Our target is a RidA family protein from Phycisphaerales, and the sequence we have may be just one domain of it.

Here is the target: MPHQRQRVLTGTTWEERNGYARAVRVGPFVYVSGTIAADEAGNIHAPESTFLQTMYALDKIEGALEKLGATKRDVVRTRIFVKHIRNQDDAGRAHLEFFGDLMPCCTMLEVSALASPMALVEIEVDAVIAAELPGG

And here is the starting binder, a 78-residue minibinder: DEVRELLDEYEEAKQEAKEAMASARAQRTLASLQEARREYDRVAREGGESPRGRRSMRFLLRLMRMLIRRLRRLLRRQ

Modelled complex:
Amino acid sequence: MPHQRQRVLTGTTWEERNGYARAVRVGPFVYVSGTIAADEAGNIHAPESTFLQTMYALDKIEGALEKLGATKRDVVRTRIFVKHIRNQDDAGRAHLEFFGDLMPCCTMLEVSALASPMALVEIEVDAVIAAELPGG
Amino acid sequence: DEVRELLDEYEEAKQEAKEAMASARAQRTLASLQEARREYDRVAREGGESPRGRRSMRFLLRLMRMLIRRLRRLLRRQ
């Protein structure tokens, strides 16, 4: 049987030009692409705040998860890419505020550049909708 | 009116946290809430009428609502 694959597209020209989706679901598995704090016009929210940009990116990720029938409760892994390691505590604070007691796995790394010059952070997530696994 | 109600809730939650001599976790959440409020005020002052400003303010209001709920939950646990 053909594999069912659901996609979320947010209408950015980059998704079309570079051939990627905001998020993809196959069965119980959901993957959200690297997400920065850009609005629909490409403007970066709060250019000087890693905390606020992380919260913005996580809010966008949550929207993508919800379009695929998942929630933040289903997130099992986050990967956080910060422009400057000195800002890791601000990204971590946002991660704590957003996930609370859910405690997904987390990797945090400094990178030399992100695709947008004003972006201070990029985040990708993996999720598993446990209710749709065999045995629940 | 929804904005006014939220900003009233912001002031109430801030005062509750200060009076409760809040835990370190609640103090960090209060600081996060105050950071979101400062950015909201800045955007409103510097360009709140533009589409970009309105999108930012809408996000910041949603963020503040989430942080208020978290702060109050933390205060109830101490």
């Amino acid at each position: 049987m053909p594999h069912q694959r659901q996609r979320v597209l947010t209408g950015t020209t980059w998704e079309e030009r570079n051939g990627y989706a905001r998020a993809v679901r196959v069965g119980p598995f959901v993957y959200v692409s690297g997400t920065i704090a850009a609005d629909e016009a490409g403007n970066i929210h709060a250019p000087e705040s890693t905390f606020l940009q992380t919260m913005y990116a996580l809010d966008k990720i949550e929207g993508a998860l919800e379009k695929l029938g998942a929630t933040k409760r289903d997130v099992v892994r986050t990967r956080i890419f910060v422009k400057h390691i000195r800002n890791q505590d601000d990204a971590g604070r946002a991660h704590l505020e957003f996930f609370g007691d859910l405690m997904p796995c987390c990797t945090m790394l400094e990178v030399s550049a992100l695709a947008s010059p004003m972006a201070l952070v990029e985040i990708e997530v993996d999720a598993v909708i446990a209710a749709e696994l065999p045995g629940g | 009116d929804e904005v006014r109600e939220l900003l009233d809730e912001y002031e109430e939650a801030k005062q509750e946290a200060k009076e409760a001599m809040a835990s370190a976790r609640a103090q960090r959440t209060l600081a996060s809430l105050q950071e979101a409020r400062r950015e909201y005020d800045r955007v409103a002052r510097e360009g709140g009428e533009s589409p970009r400003g309105r999108r930012s303010m809408r996000f910041l209001l949603r963020l503040m609502r989430m942080l208020i709920r978290r702060l109050r939950r933390l205060l109830r646990r101490q």

The site spans target helices and loops. The helices present hydrophobic F51, L52, M55 and Y56 alongside charged D59, R93 and E97, while the loops contribute D39, N43, H45 and D101. The binder meets this surface with its second and third helices. Every structure and every effect on binding you will hear about is computed, not measured.

We begin with R25T/R62F. Binder R25, in the second helix, rests on target L96 and forms a salt bridge with E97; binder R62, in the third, pairs with target D59. In this mutant, the predicted interaction is weakened. T25 makes no steady contact, F62 only grazes D59, and binder T29 and S32 loosen their hold on E97. Giving up positive charges beside acidic residues probably costs something, though we cannot divide the blame.

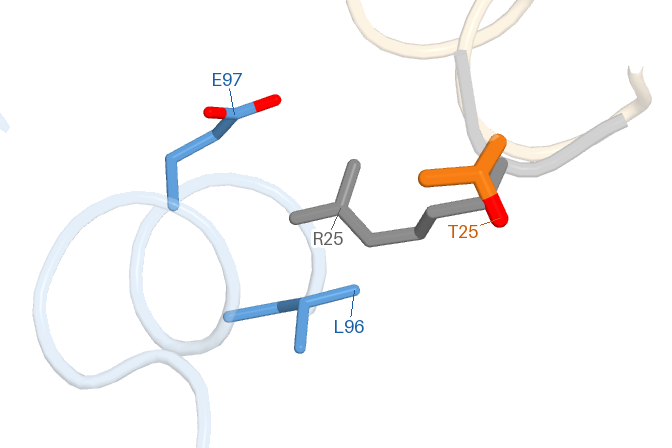
R25T near target L96 and E97, with the old side chain gray, the new one orange and target residues blue, as in all close-ups. In every panel, a dashed line is a polar contact in that particular model; the description keeps to bonds found in a majority of the models.

Next is L63A/R76A, both in the third helix. L63 lies against target M55, while R76 has no steady partner. The modelled complex binds more tightly than the starting one, so we carry both mutations forward. A63 hardly reaches M55, but binder L67 now packs there, and A76 stays out of contact. Less bulk at 63 may let the helix settle, although neither mutation is tested alone.

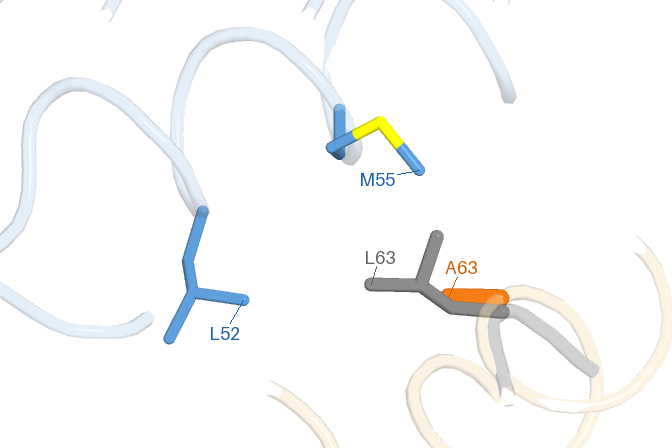
L63A with target L52 and M55.

Now take F59E/M66R. Binder F59 sits among target H45, M55, Y56 and D59, and binder M66 leans on M55 and E97. The computed call is a large loss. No reliable bound arrangement emerges, so we have no new contacts to read. Plausibly, charges are poor substitutes for hydrophobic side chains around M55, and a glutamate would also face the like charge of target D59.

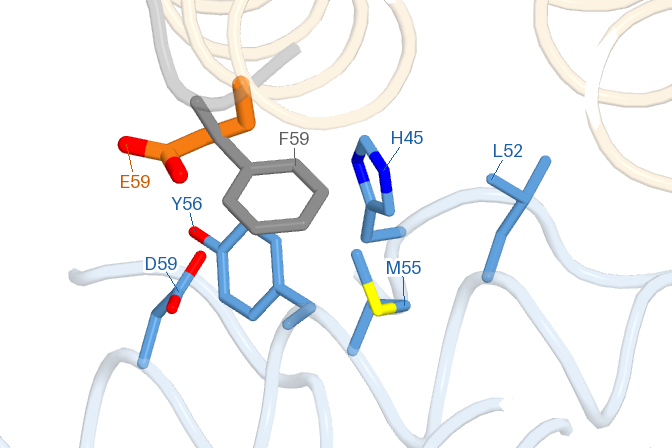
F59E with target H45, M55, Y56 and D59.

R52S/R55S changes the part of the third helix facing a target loop. R52 touches target N43 and hydrogen-bonds to the backbone of I44, while R55 forms a salt bridge with D39. Predicted binding grows stronger, and both serines join the best design so far. S52 hydrogen-bonds to D39 and N43, S55 to E40 and Y56, and binder M66 gains contact with F98. Short polar side chains seem to fit this loop more closely than long arginines, even at the price of a salt bridge.

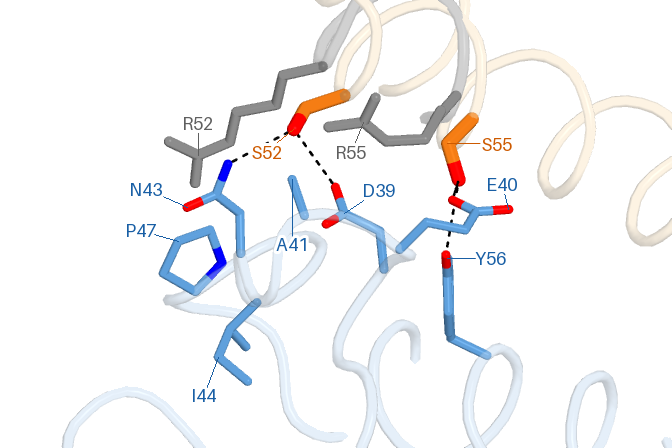
R52S/R55S with target D39, E40, N43, I44 and Y56.

In F59Y/R77N, we add a hydroxyl to the ring lying between target H45 and Y56, and remove binder R77, which currently pairs with target D101. This is likely a setback for binding. Y59 keeps the ring's contacts and adds hydrogen bonds to the backbone of M55 and Y56, but N77 has no partner and binder S55 loses its bond to Y56. Either the missing salt bridge or crowding by the hydroxyl could be responsible.

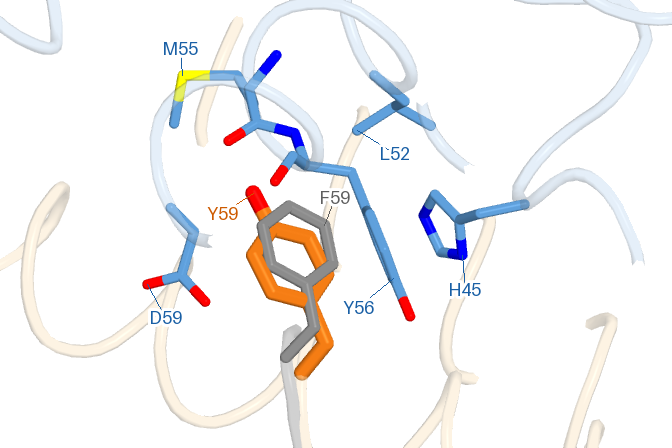
F59Y with target H45, M55, Y56 and D59.

Consider L60N/A63D. Binder L60 rests on target H45, and A63 sits at the edge of M55. Introduce these mutations and what you get is a steep decline in predicted binding, with no dependable placement of the binder. A likely explanation is that asparagine and aspartate must shed water to enter this largely hydrophobic patch and get little in return.

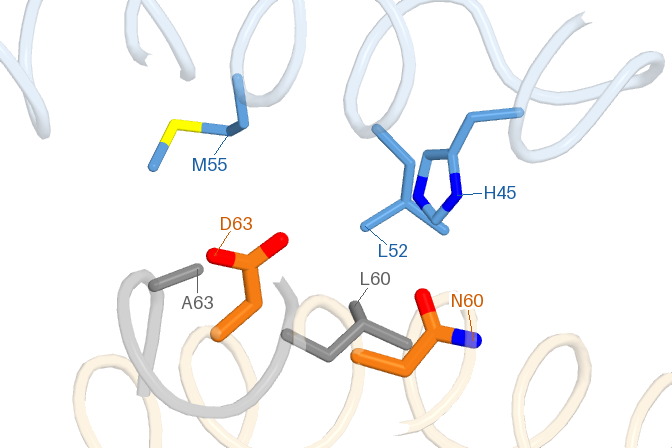
L60N/A63D with target H45, L52 and M55.

L6V takes us to the first helix, where L6 has no steady contact with the target. The modelled interaction is strengthened, and V6 stays in the best design so far. The valine makes no steady contact either, so the interface does not explain this result.

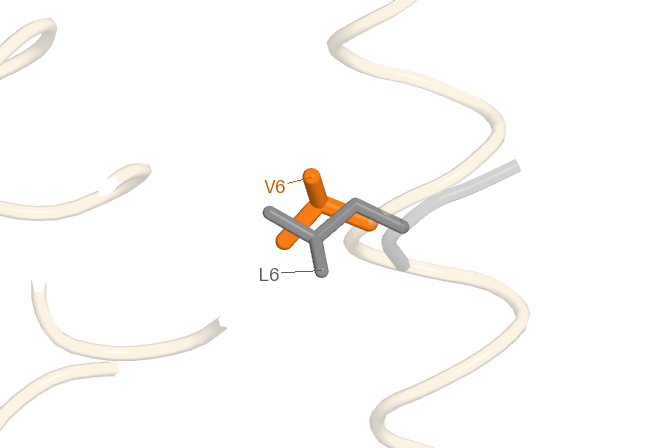
L6V, with no target residue close enough to draw.

With S55F, we replace the serine that hydrogen-bonds to target Y56. The complex is predicted to bind far less tightly than the best design so far. F55 packs against D39 and Y56, but binder S52 loses its bond to N43, and binder F59 and L60 both come away from H45. The ring appears to act as a wedge, making its own contacts at its neighbors' expense.

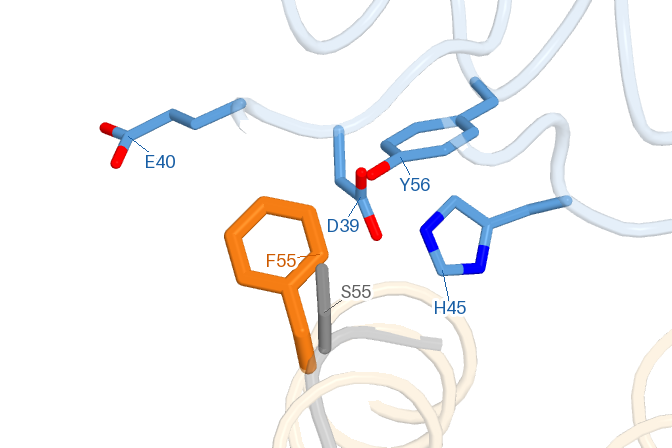
S55F with target D39, E40, H45 and Y56.

L67R changes a third-helix leucine lying against target M55 and E97. The computed verdict is a large loss. R67 still touches M55 and forms a salt bridge with E97, yet binder T29 and S32 give up contacts with that same glutamate. The arginine probably competes for a residue that is already well served.

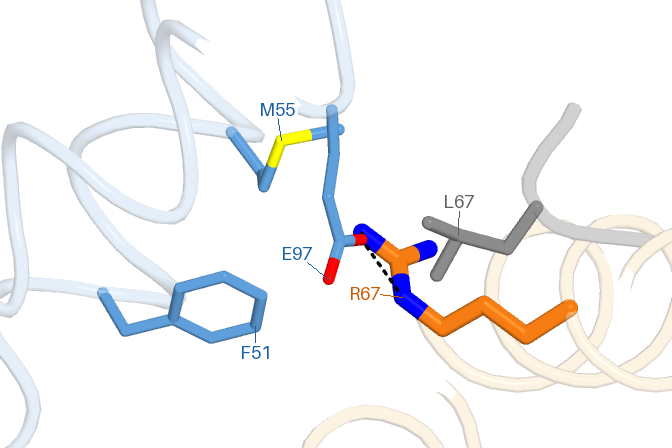
L67R with target F51, M55 and E97.

Back at the loop, S52H replaces the serine bonded to target D39 and N43. The expected strength of binding shrinks. H52 keeps a hydrogen bond to D39 and spreads over N43, I44 and H45, but the bond to N43 goes, as does binder L60's contact with H45. The larger side chain may be nudging the helix out of place.

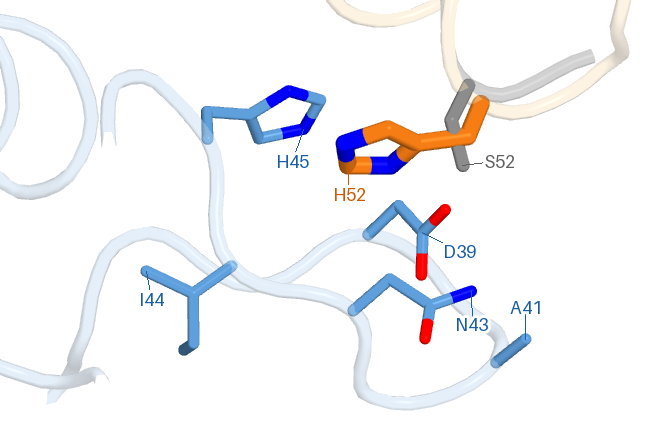
S52H with target D39, N43, I44 and H45.

E12R/S52E pairs a first-helix position that has no steady target contact with that same serine beside D39 and N43. Binding is likely to suffer. R12 finds no partner, while E52 holds N43 but not D39, and binder S55 loses Y56. Repulsion between E52 and target D39 is a reasonable guess, though E12R may contribute.

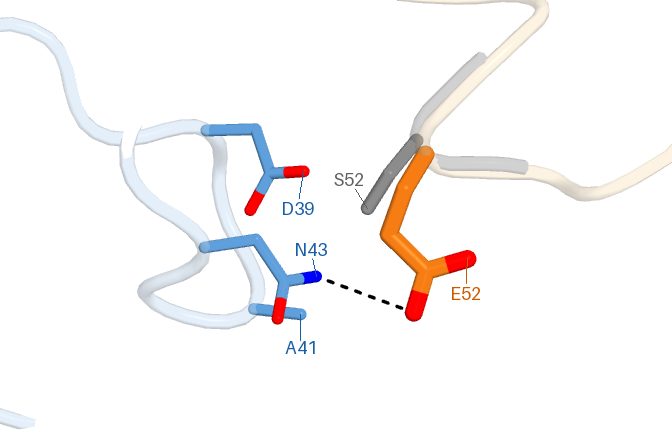
S52E with target D39, A41 and N43.

S32H/E39L moves us to the second helix. S32 nestles against target F51 and E97, hydrogen-bonding to R93 and E97, while binder E39 touches L52. What we get is a sharp fall in predicted binding. H32 keeps F51 and R93 but trades E97 for D90, L39 shifts to H45 and A46, and binder T29 lets go of E97. Together the mutations seem to pull this helix away from the glutamate.

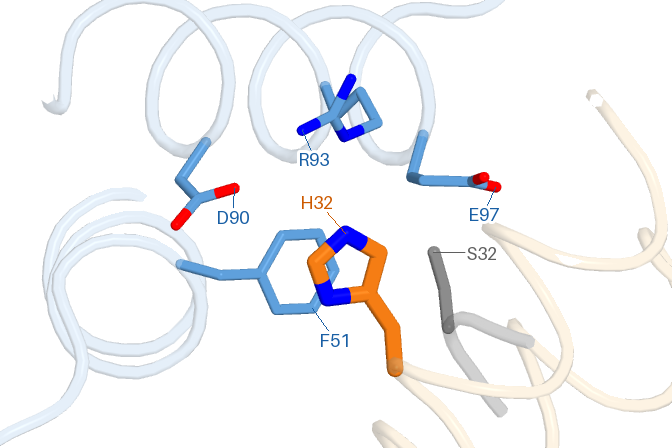
S32H with target F51, D90, R93 and E97.

S55T adds a methyl group to the serine bonded to target Y56. The predicted interaction is essentially preserved, and we keep the serine. T55 only brushes D39 and Y56, without the hydrogen bond. So staying small may matter more here than making that particular bond.

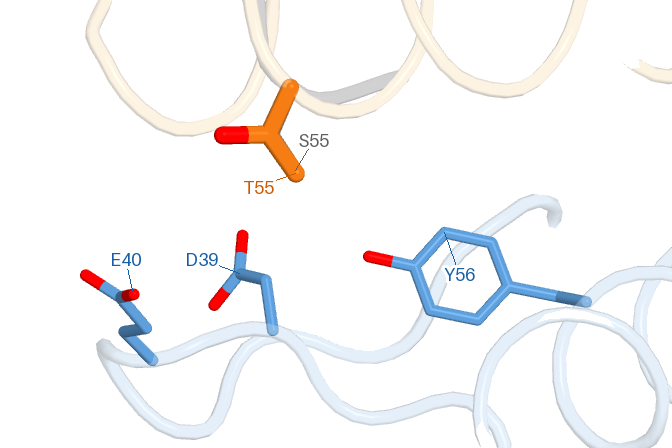
S55T with target D39, E40 and Y56.

Then comes F59D/L67I, changing the ring that sits among target H45, M55, Y56 and D59 and the leucine on M55 and E97. This complex is expected to bind much less tightly than the best design so far, and no convincing bound structure appears. As with the earlier glutamate, an acid at 59 sacrifices ring packing and would face target D59. That makes it the natural suspect, though L67I is not cleared.

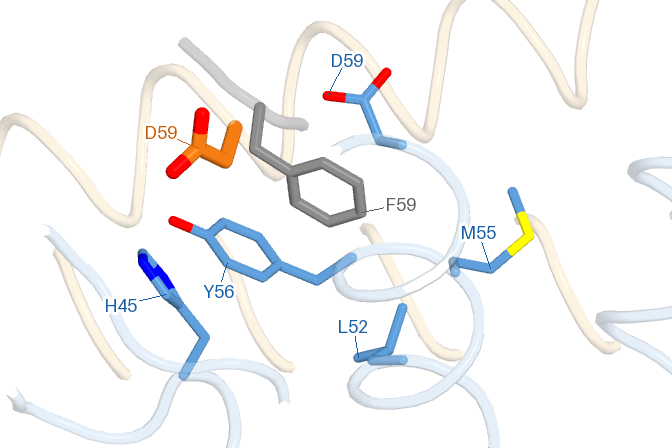
F59D with target H45, M55, Y56 and D59.

A63G/R77M removes the methyl group grazing target M55 and the arginine paired with D101. The computed result is a heavy loss. Neither new residue makes steady contact, and binder S55 loses its bond to Y56. Glycine may destabilize the third helix, while methionine cannot replace the salt bridge.

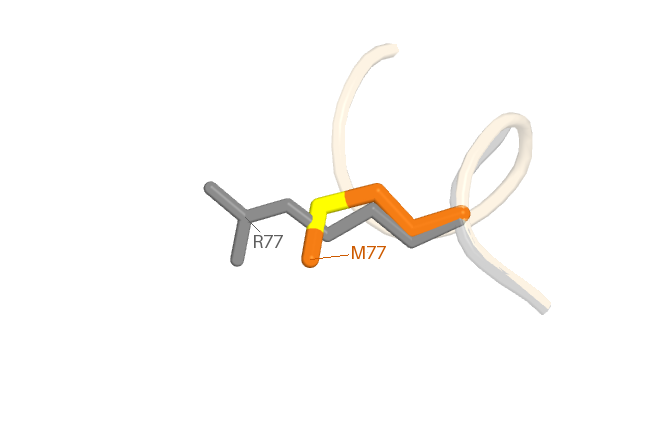
R77M, with the old binder laid onto the new pose and no target residue close enough to draw.

In T29Q/S52R, we change the second-helix threonine that both packs on and hydrogen-bonds to target E97, and the serine bonded to D39 and N43. Predicted binding weakens greatly. Q29 retains only the hydrogen bond, and binder S32 loses E97. R52 returns to N43 and the backbone of I44, with no bond to D39. Longer side chains probably disturb the close fit at one or both places.

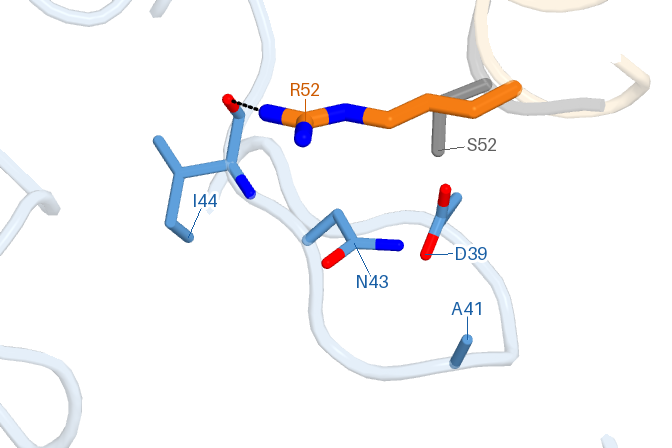
S52R with target D39, N43 and I44.

F59Y/R62K alters the ring between target H45 and Y56 and the arginine paired with target D59. This is likely a major setback for binding. Y59 again adds backbone hydrogen bonds and K62 keeps the salt bridge, but binder S55 loses Y56 and R77 loses D101. Both tyrosine mutants lose these same links, which hints that the hydroxyl shifts the helix, though it is never tested alone.

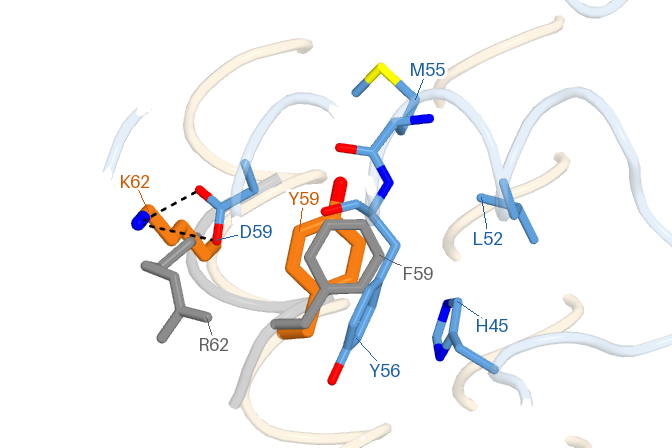
F59Y/R62K with target H45, M55, Y56 and D59.

T29S takes the methyl group off the threonine that rests on and hydrogen-bonds to target E97. Make this mutation and predicted binding declines. S29 keeps the hydrogen bond but loses the packing, just as glutamine did, suggesting that threonine suits this spot because it supplies both.

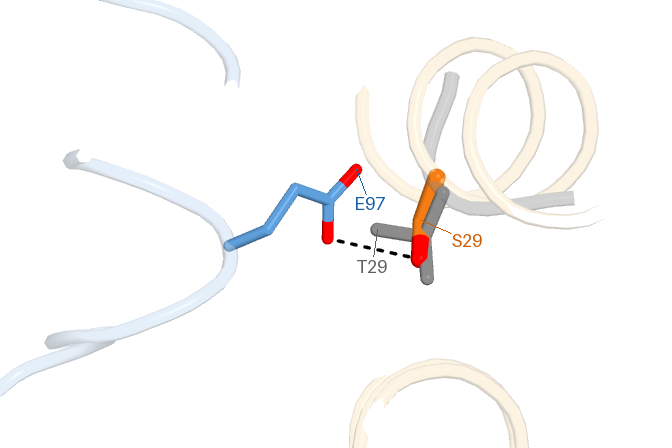
T29S with target E97.

The best design overall is therefore L6V/R52S/R55S/L63A/R76A. It is predicted to bind far better than the starting binder, with a confidently modelled interface.

Here is its sequence: DEVREVLDEYEEAKQEAKEAMASARAQRTLASLQEARREYDRVAREGGESPSGRSSMRFLLRAMRMLIRRLRRLLARQ

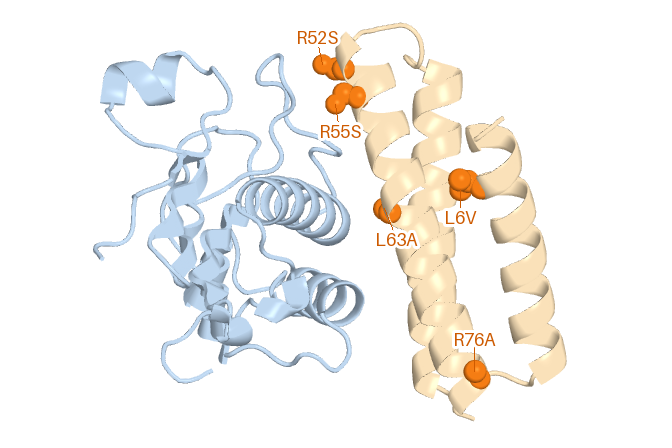
The whole final complex, with the target pale blue, the binder pale orange and side chains that differ from the start as orange spheres.

So what does this target want? The predictions favor a hydrophobic center on the binder's third helix: phenylalanine at 59 among target H45, M55 and Y56, supported by L60, M66 and L67, with a small alanine at 63. At the loop around target D39 and N43, they favor short hydroxyl side chains, serine at 52 and serine or threonine at 55.

On the second helix, they favor T29 and S32 fitting closely against target E97, in a design where binder E35 pairs with R93. Binder arginines at 62, 70 and 77 meet target D59, E97 and D101, although their separate contributions remain untested.

The predictions argue against putting charge into the hydrophobic center, adding bulk at 52 or 55, and disturbing the arrangement around E97. Above all, they favor judging a mutation by the whole interface, because a new hydrogen bond or salt bridge can cost its neighbors more than it brings.